Nanobody recognition of a Sphingomonas BLUF domain-containing protein

The target is a BLUF domain-containing protein from Sphingomonas, with the sequence: MHQIIYISTARPGITQADVDAVLTSSRANNARDGITGLLISDGTRFLQALEGQRKLVETAYDRIRRDARHRAAVILSSKDISDRQFGSWDMAFGGFGKIRDGGALRDVVDRLVAEVRDPNTRALFSGFTRIARKTAA

The starting nanobody, numbered sequentially rather than by an antibody scheme, is: QVQLQESGGGLVQAGGSLRLSCAASGSLSSYNMVGWYRQAPGKQREFVAISEGGLTLYAGSVKGRFTISRDNAKNTVYLQMNSLEPEDTAVYYCNVYNFNNGYWGQGTQVTVSA

Here is the predicted structure of the unmutated complex.
Amino acid sequence: MHQIIYISTARPGITQADVDAVLTSSRANNARDGITGLLISDGTRFLQALEGQRKLVETAYDRIRRDARHRAAVILSSKDISDRQFGSWDMAFGGFGKIRDGGALRDVVDRLVAEVRDPNTRALFSGFTRIARKTAA
Amino acid sequence: QVQLQESGGGLVQAGGSLRLSCAASGSLSSYNMVGWYRQAPGKQREFVAISEGGLTLYAGSVKGRFTISRDNAKNTVYLQMNSLEPEDTAVYYCNVYNFNNGYWGQGTQVTVSA
């Protein structure tokens, strides 16, 4: 089983409609392909973990890398794993609508990664949400 | 286009500190993301730290011990490494990225003895 974690830059002017479209298509594709993970955004950047069969994860990453809603995808981690770190594929977005403070995104993300056993994977997601808190200062 | 050269590596005892430097041959301000990766013998290259705008991320294994920074006036990226452990032994690479292209240095060896 393979895990990819990447970070990317959201296209300027990304909207709630763009986010909703990502959610809809991603849930269907990942459920079909047996991909688990987590996608988060602070309105400026995306961070995602994808876990599953190597070929399907690599295919998903290639599709994502070419998606016009973001650019500059950079792989932070690409490794074989023995056990899934996520029970499903999930998402949490801040910077849109009422969720503008980094504390709210941080709380949601902390719940979503609470049972992630790999401390490096957990630290990436936790660290990402603290940048939203720093930016608000 | 840009050439990156790391320096500051070497042999250090566990608990010690090193500061790595990464000199860029051109304007570092043209690159929105800077980072450090490392590769131990027989292992895949792994993420250490990145910095982009207000974003600073660290691998869990180095958080609280390592600090990434940049000085655009000197066209240099730094990695301050404190409380070094034998598991930190690796070749360390700096990386810069301008949304379209990523550029890597040649690496500097860090060896932490028990």
């Amino acid at each position: 089983m393979h895990q990819i974690i990447y970070i990317s830059t959201a296209r300027p002017g990304i909207t709630q409609a763009d986010v909703d479209a990502v959610l809809t298509s991603s849930r269907a594709n990942n459920a079909r392909d047996g991909i688990t993970g987590l996608l988060i955004s602070d309105g400026t950047r995306f961070l995602q973990a994808l876990e599953g069969q190597r070929k399907l994860v690599e295919t998903a990453y290639d599709r994502i890398r070419r998606d016009a809603r973001h650019r500059a995808a950079v792989i932070l981690s690409s490794k074989d794993i023995s056990d899934r770190q996520f029970g499903s594929w999930d998402m949490a977005f801040g910077g849109f609508g009422k969720i503008r403070d980094g504390g709210a995104l941080r709380d949601v993300v902390d719940r979503l990664v609470a049972e992630v056993r790999d401390p490096n994977t957990r630290a990436l997601f936790s660290g990402f949400t603290r940048i939203a808190r720093k930016t608000a200062a | 286009q840009v050439q990156l050269q790391e320096s500051g590596g070497g042999l250090v005892q566990a608990g010690g500190s090193l500061r790595l430097s990464c000199a860029a041959s051109g304007s570092l301000s043209s690159y929105n993301m800077v980072g450090w990766y490392r590769q131990a013998p027989g292992k895949q290259r792994e993420f250490v730290a990145i910095s982009e705008g207000g974003l600073t991320l660290y691998a869990g294994s180095v958080k609280g011990r390592f600090t990434i920074s940049r000085d655009n006036a000197k066209n240099t990226v730094y990695l301050q490494m404190n409380s070094l452990e034998p598991e930190d032994t690796a070749v360390y690479y700096c990386n810069v990225y301008n949304f379209n292209n990523g550029y890597w240095g040649q690496g500097t060896q860090v060896t932490v003895s028990a």

All structures and binding changes described here are computational predictions, not experimental observations.

The first variant is I50L+L57Y, and predicted binding falls far below that of the starting design, which serves as the baseline. Both positions lie in the binder's CDR2, where I50 rests against target L76 and L57 against target G127 and F128. The variant has no reliable placement on the target, so its contacts are unknown. Tyrosine may be too bulky for a close approach to G127, but either substitution could be responsible.

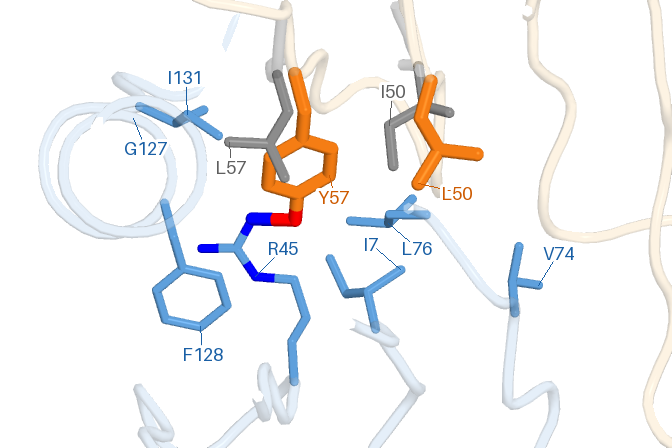
I50L+L57Y near target L76, G127 and F128, with old side chains in gray, new ones in orange and target residues in blue. Each close-up shows one of several predicted models, with close polar atoms joined by dashes; the text follows the consensus of the predictions, so the two can differ.

The predicted effect of Y97F+F99Y is roughly neutral, and the baseline stands. These substitutions move a hydroxyl from one CDR3 ring to another. Binder residue 97 still meets target V74, residue 99 still meets target T9 and R71, and both now reach target A72. Either ring apparently supplies adequate packing.

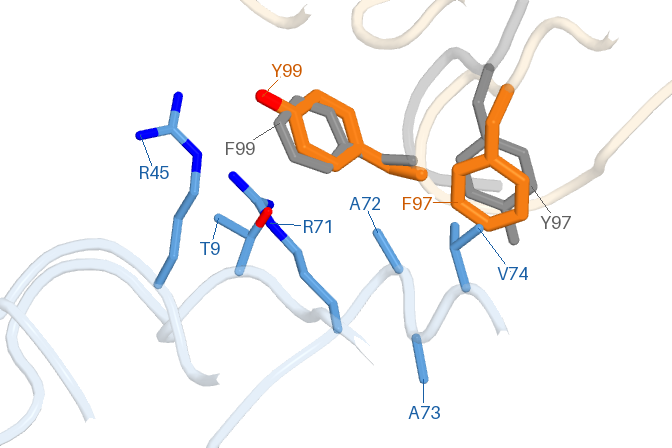
Y97F+F99Y beside target T9, R71, A72 and V74.

With L55T+L57D, the nanobody is modelled as a far looser binder than the baseline. In CDR2, L55 originally lies against target I7, R45 and I131, while L57 covers target G127 and F128. No dependable binding mode emerges once they are replaced. Shorter, polar side chains probably suit this largely hydrophobic surface poorly, and burying aspartate would cost it its hydration.

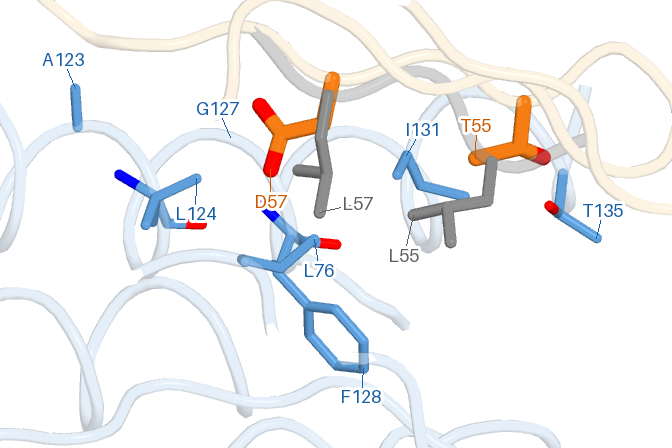
L55T+L57D, overlaid on the baseline pose, near target G127, F128 and I131.

The prediction for E52D+F99Y is a large gain, and this variant becomes the baseline. In CDR2, aspartate preserves the packing and salt bridge that glutamate makes with target R45. In CDR3, Y99 stays against target R71, leaves target T9 and forms a backbone-to-backbone hydrogen bond with target A72. The shorter acid may hold its partner with less loss of flexibility. The earlier neutral variant containing F99Y also hints at E52D, but neither substitution is tested alone.

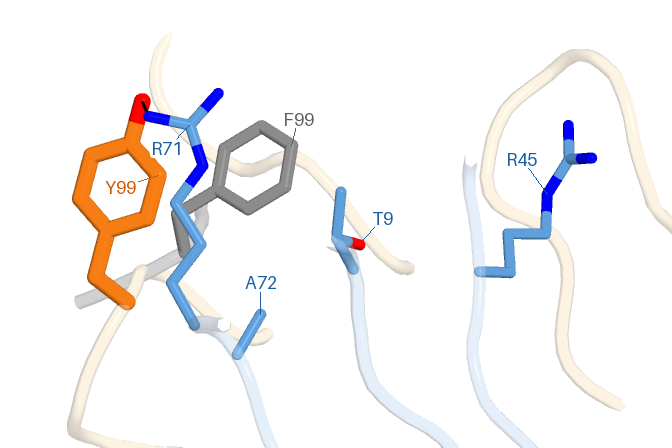
F99Y with target T9, R45, R71 and A72.

Next comes M33I+L55Q, which is expected to diminish binding greatly. In the baseline, M33 of CDR1 touches target I7, and binder L55 touches target R45, F128 and I131. The variant cannot be positioned with any certainty. A branched isoleucine may lack methionine's reach, and glutamine brings a polar amide to a mostly nonpolar site.

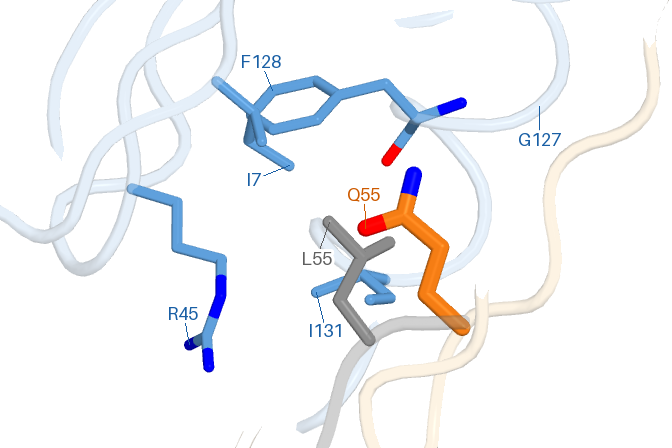
L55Q near target R45, F128 and I131.

Under Y99I+N100Q, computed target engagement is comparable to the baseline, which is retained. Binder I99 keeps both the contact with target R71 and the backbone hydrogen bond to target A72, suggesting that an aromatic ring is dispensable here. Its CDR3 neighbor at position 100 makes no lasting contact as either amide.

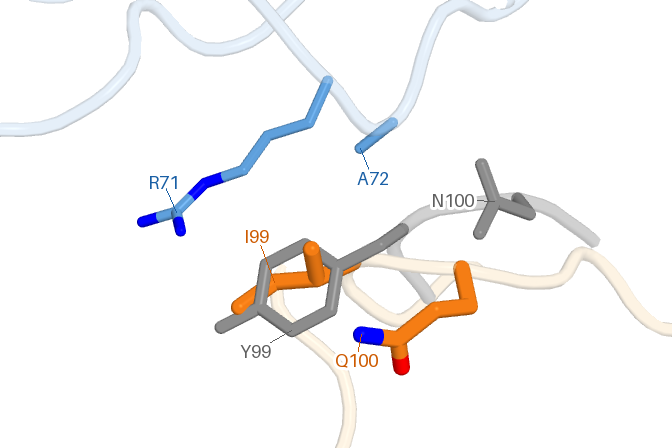
Y99I+N100Q beside target R71 and A72.

For Y99D+N100D, predicted binding stays about level, and the substitutions are not carried forward. Binder D99 forms a salt bridge with target R71 in place of tyrosine's packing and the backbone bond to target A72, while binder D100 finds no steady partner. The charge pairing may simply offset what is given up.

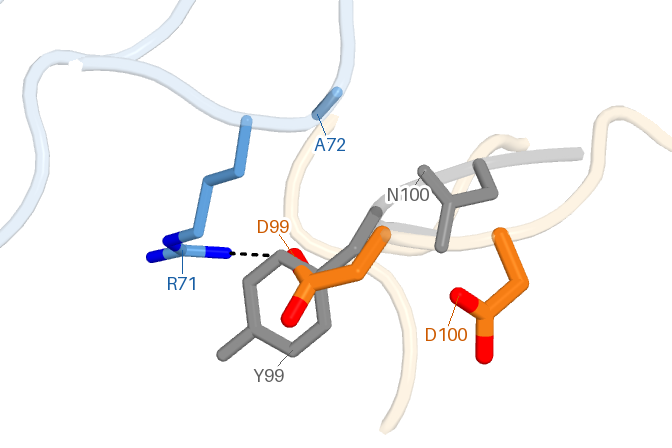
Y99D+N100D beside target R71 and A72.

The modelled effect of M33W+T56P is favorable, and both substitutions enter the baseline. Where methionine touches only target I7, the CDR1 tryptophan spreads across target I7, S8, R45, A72 and V74 and hydrogen bonds to the A72 backbone. An indole offers both a broad face for these mostly strand residues and an NH donor, a plausible source of the gain. However, CDR2 changes too: P56 grazes target I131, whereas threonine has no steady contact. Elsewhere, binder N32 meets target A72, binder L55 leaves target R45, and both binder L55 and L57 leave target F128.

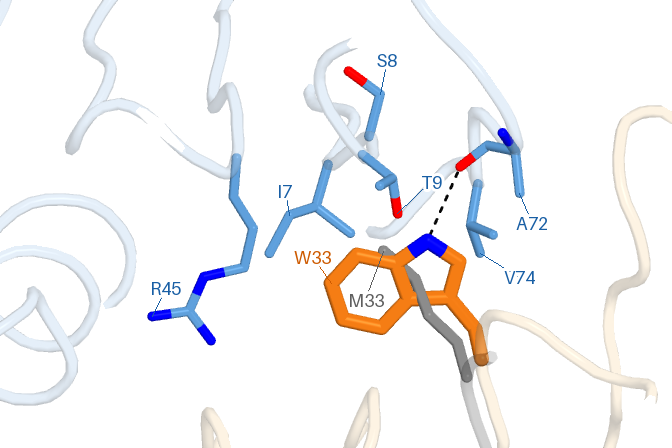
M33W with target I7, S8, R45, A72 and V74.

W33L+D52W yields what is predicted to be a much looser binder than the baseline. Binder L33 reaches only target I7 and V74 and cannot supply the indole's hydrogen bond. Binder W52 forfeits the salt bridge to target R45, although it lies against target I7, S8, R45, F46 and F128 and forms hydrogen bonds with T9 and R45. The nanobody shifts, separating its N32 from target A72 and its I50 from target V74, while its L55 gains target F128 and its G60 bonds to target N120. Extensive new contact apparently does not compensate for the lost arrangement.

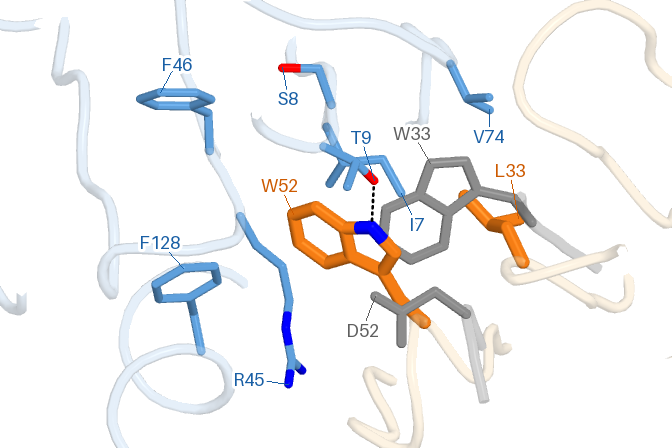
W33L+D52W among target I7, T9, R45, F46, V74 and F128.

The prediction for L55R+Y97L is a loss. Binder residue 55 trades its contact with target I131 for a salt bridge to target D42, plus packing and a backbone hydrogen bond with target R45. It also brings positive charge close to R45, whose salt bridge with binder D52 disappears. This disturbance is a reasonable explanation, though the smaller CDR3 residue L97, which keeps target V74 and adds A72, may contribute.

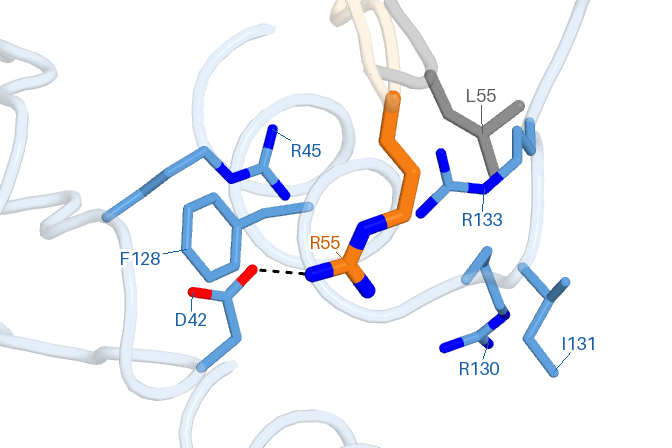
L55R near target D42, R45 and I131.

When the substitutions are L55R+L57T, binding is expected to be sharply diminished. The baseline's L55 touches target I131, and its L57 covers target L124, G127 and I131. The variant settles into no trustworthy arrangement, consistent with CDR2 needing nonpolar side chains along the target helix.

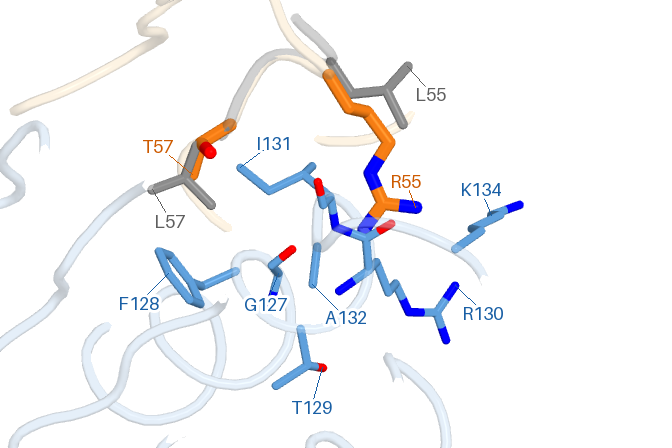
L55R+L57T, overlaid on the baseline pose, near target G127, F128 and I131.

With P56G+Y99D, computed engagement improves, making this variant the baseline. Binder D99 replaces tyrosine's packing against target R71 with a salt bridge, and binder N32 gains a hydrogen bond to the same arginine. Binder G56 brushes target A132, where proline brushes I131. Nearby, binder D52 and L55 settle against target R45, and L55 leaves target I131. Since Y99D also appears in an earlier neutral variant, the gain may depend on glycine's flexibility or on the presence of binder W33.

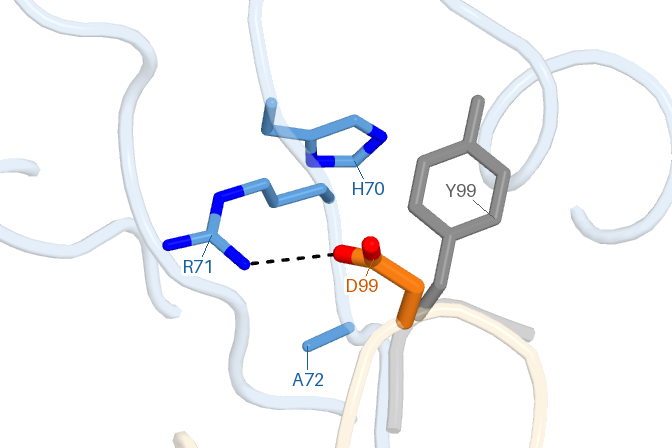
Y99D beside target H70, R71 and A72.

For L57Q+Y58I, predicted binding goes down. Binder L57 lies across the target helix at L124, G127 and F128; glutamine keeps the F128 contact and hydrogen bonds to the L124 backbone. Neighboring CDR2 residue 58 only skims target L124, before and after. The backbone hydrogen bond to target N120 passes from binder G60 to S61. The new polar bond at position 57 may be a poor exchange for leucine's packing.

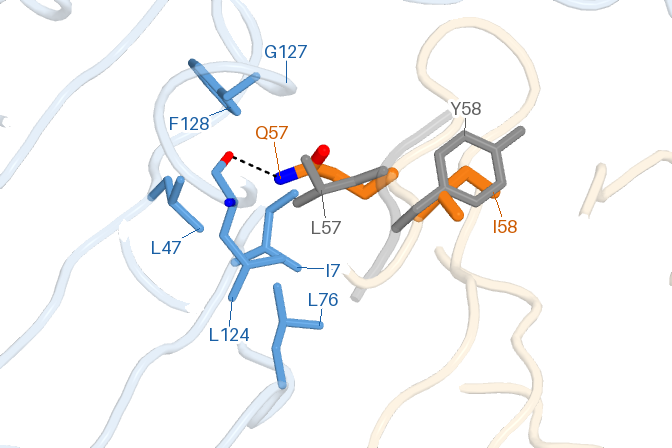
L57Q+Y58I near target L124, G127 and F128.

The modelled effect of L55F+L57E is detrimental. Binder F55 keeps target R45 and F128 and adds I7, but binder E57 retains only target L124, losing G127 and F128. A carboxylate on this nonpolar helix face is the likelier cause, although the larger ring cannot be excluded.

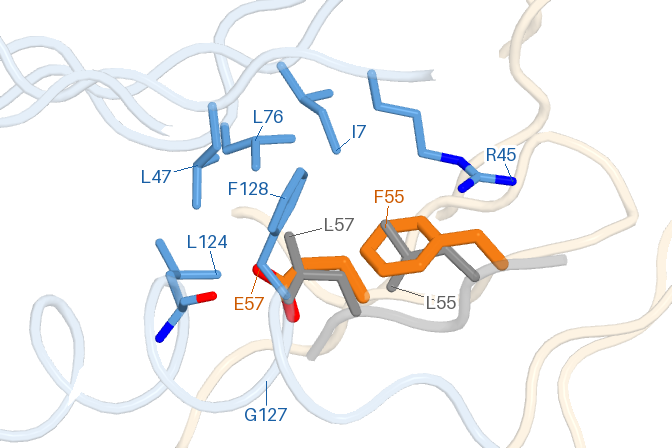
L55F+L57E with target I7, R45, L124, G127 and F128.

I50F+G54A gives a nanobody predicted to bind far more loosely than the baseline. In CDR2, F50 keeps isoleucine's contacts with target V74 and L76 and adds I7. Binder residue 54 remains marginal, grazing target R45 and I131 instead of R45 and A132. These contacts do not explain so large a loss.

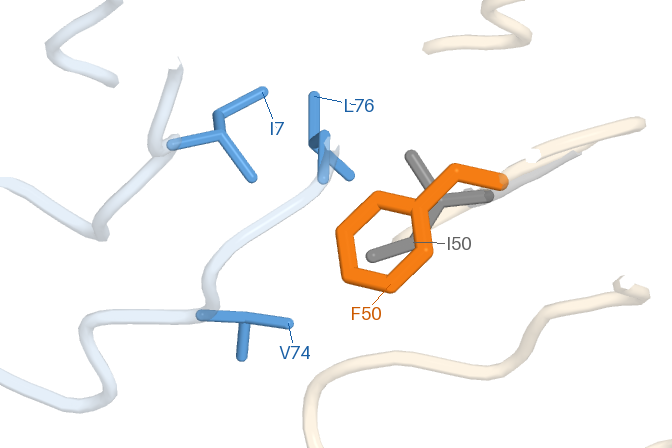
I50F with target I7, V74 and L76.

The best design carries M33W+E52D+T56G+F99D relative to the start and is predicted to bind far better, through a well-defined interface. Its sequence is: QVQLQESGGGLVQAGGSLRLSCAASGSLSSYNWVGWYRQAPGKQREFVAISDGGLGLYAGSVKGRFTISRDNAKNTVYLQMNSLEPEDTAVYYCNVYNDNNGYWGQGTQVTVSA

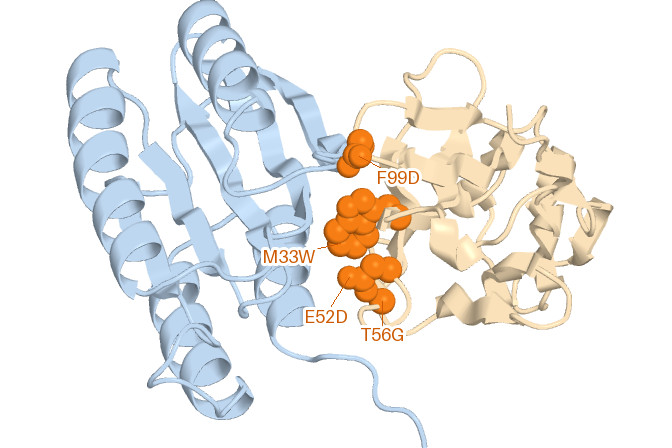
The final complex, with the target in pale blue, the binder in pale orange and side chains that differ from the start as orange spheres.

The predictions favor a binder that covers the target's nonpolar strand and helix surfaces while pairing acids with two of its arginines. Tryptophan at binder position 33 spans the strands and bonds to the target A72 backbone. Aspartate at 52 pairs with target R45, and aspartate at 99, assisted by binder N32, with target R71, although position 99 also accepts tyrosine or isoleucine. Binder I50 and an aromatic residue at 97 cover target V74, while leucines at 55 and 57 meet the helix around target F128. The unvaried framework residues Y37, F47 and G60 add contacts with target I75, L76, L124 and N120.

Because the substitutions come in pairs, individual preferences remain inferences. The predictions disfavor polar or charged replacements for the CDR2 leucines, positive charge beside target R45, exchanging the acid at 52 for a bulky ring, and reshaping I50. They also caution against judging a variant by added contacts alone.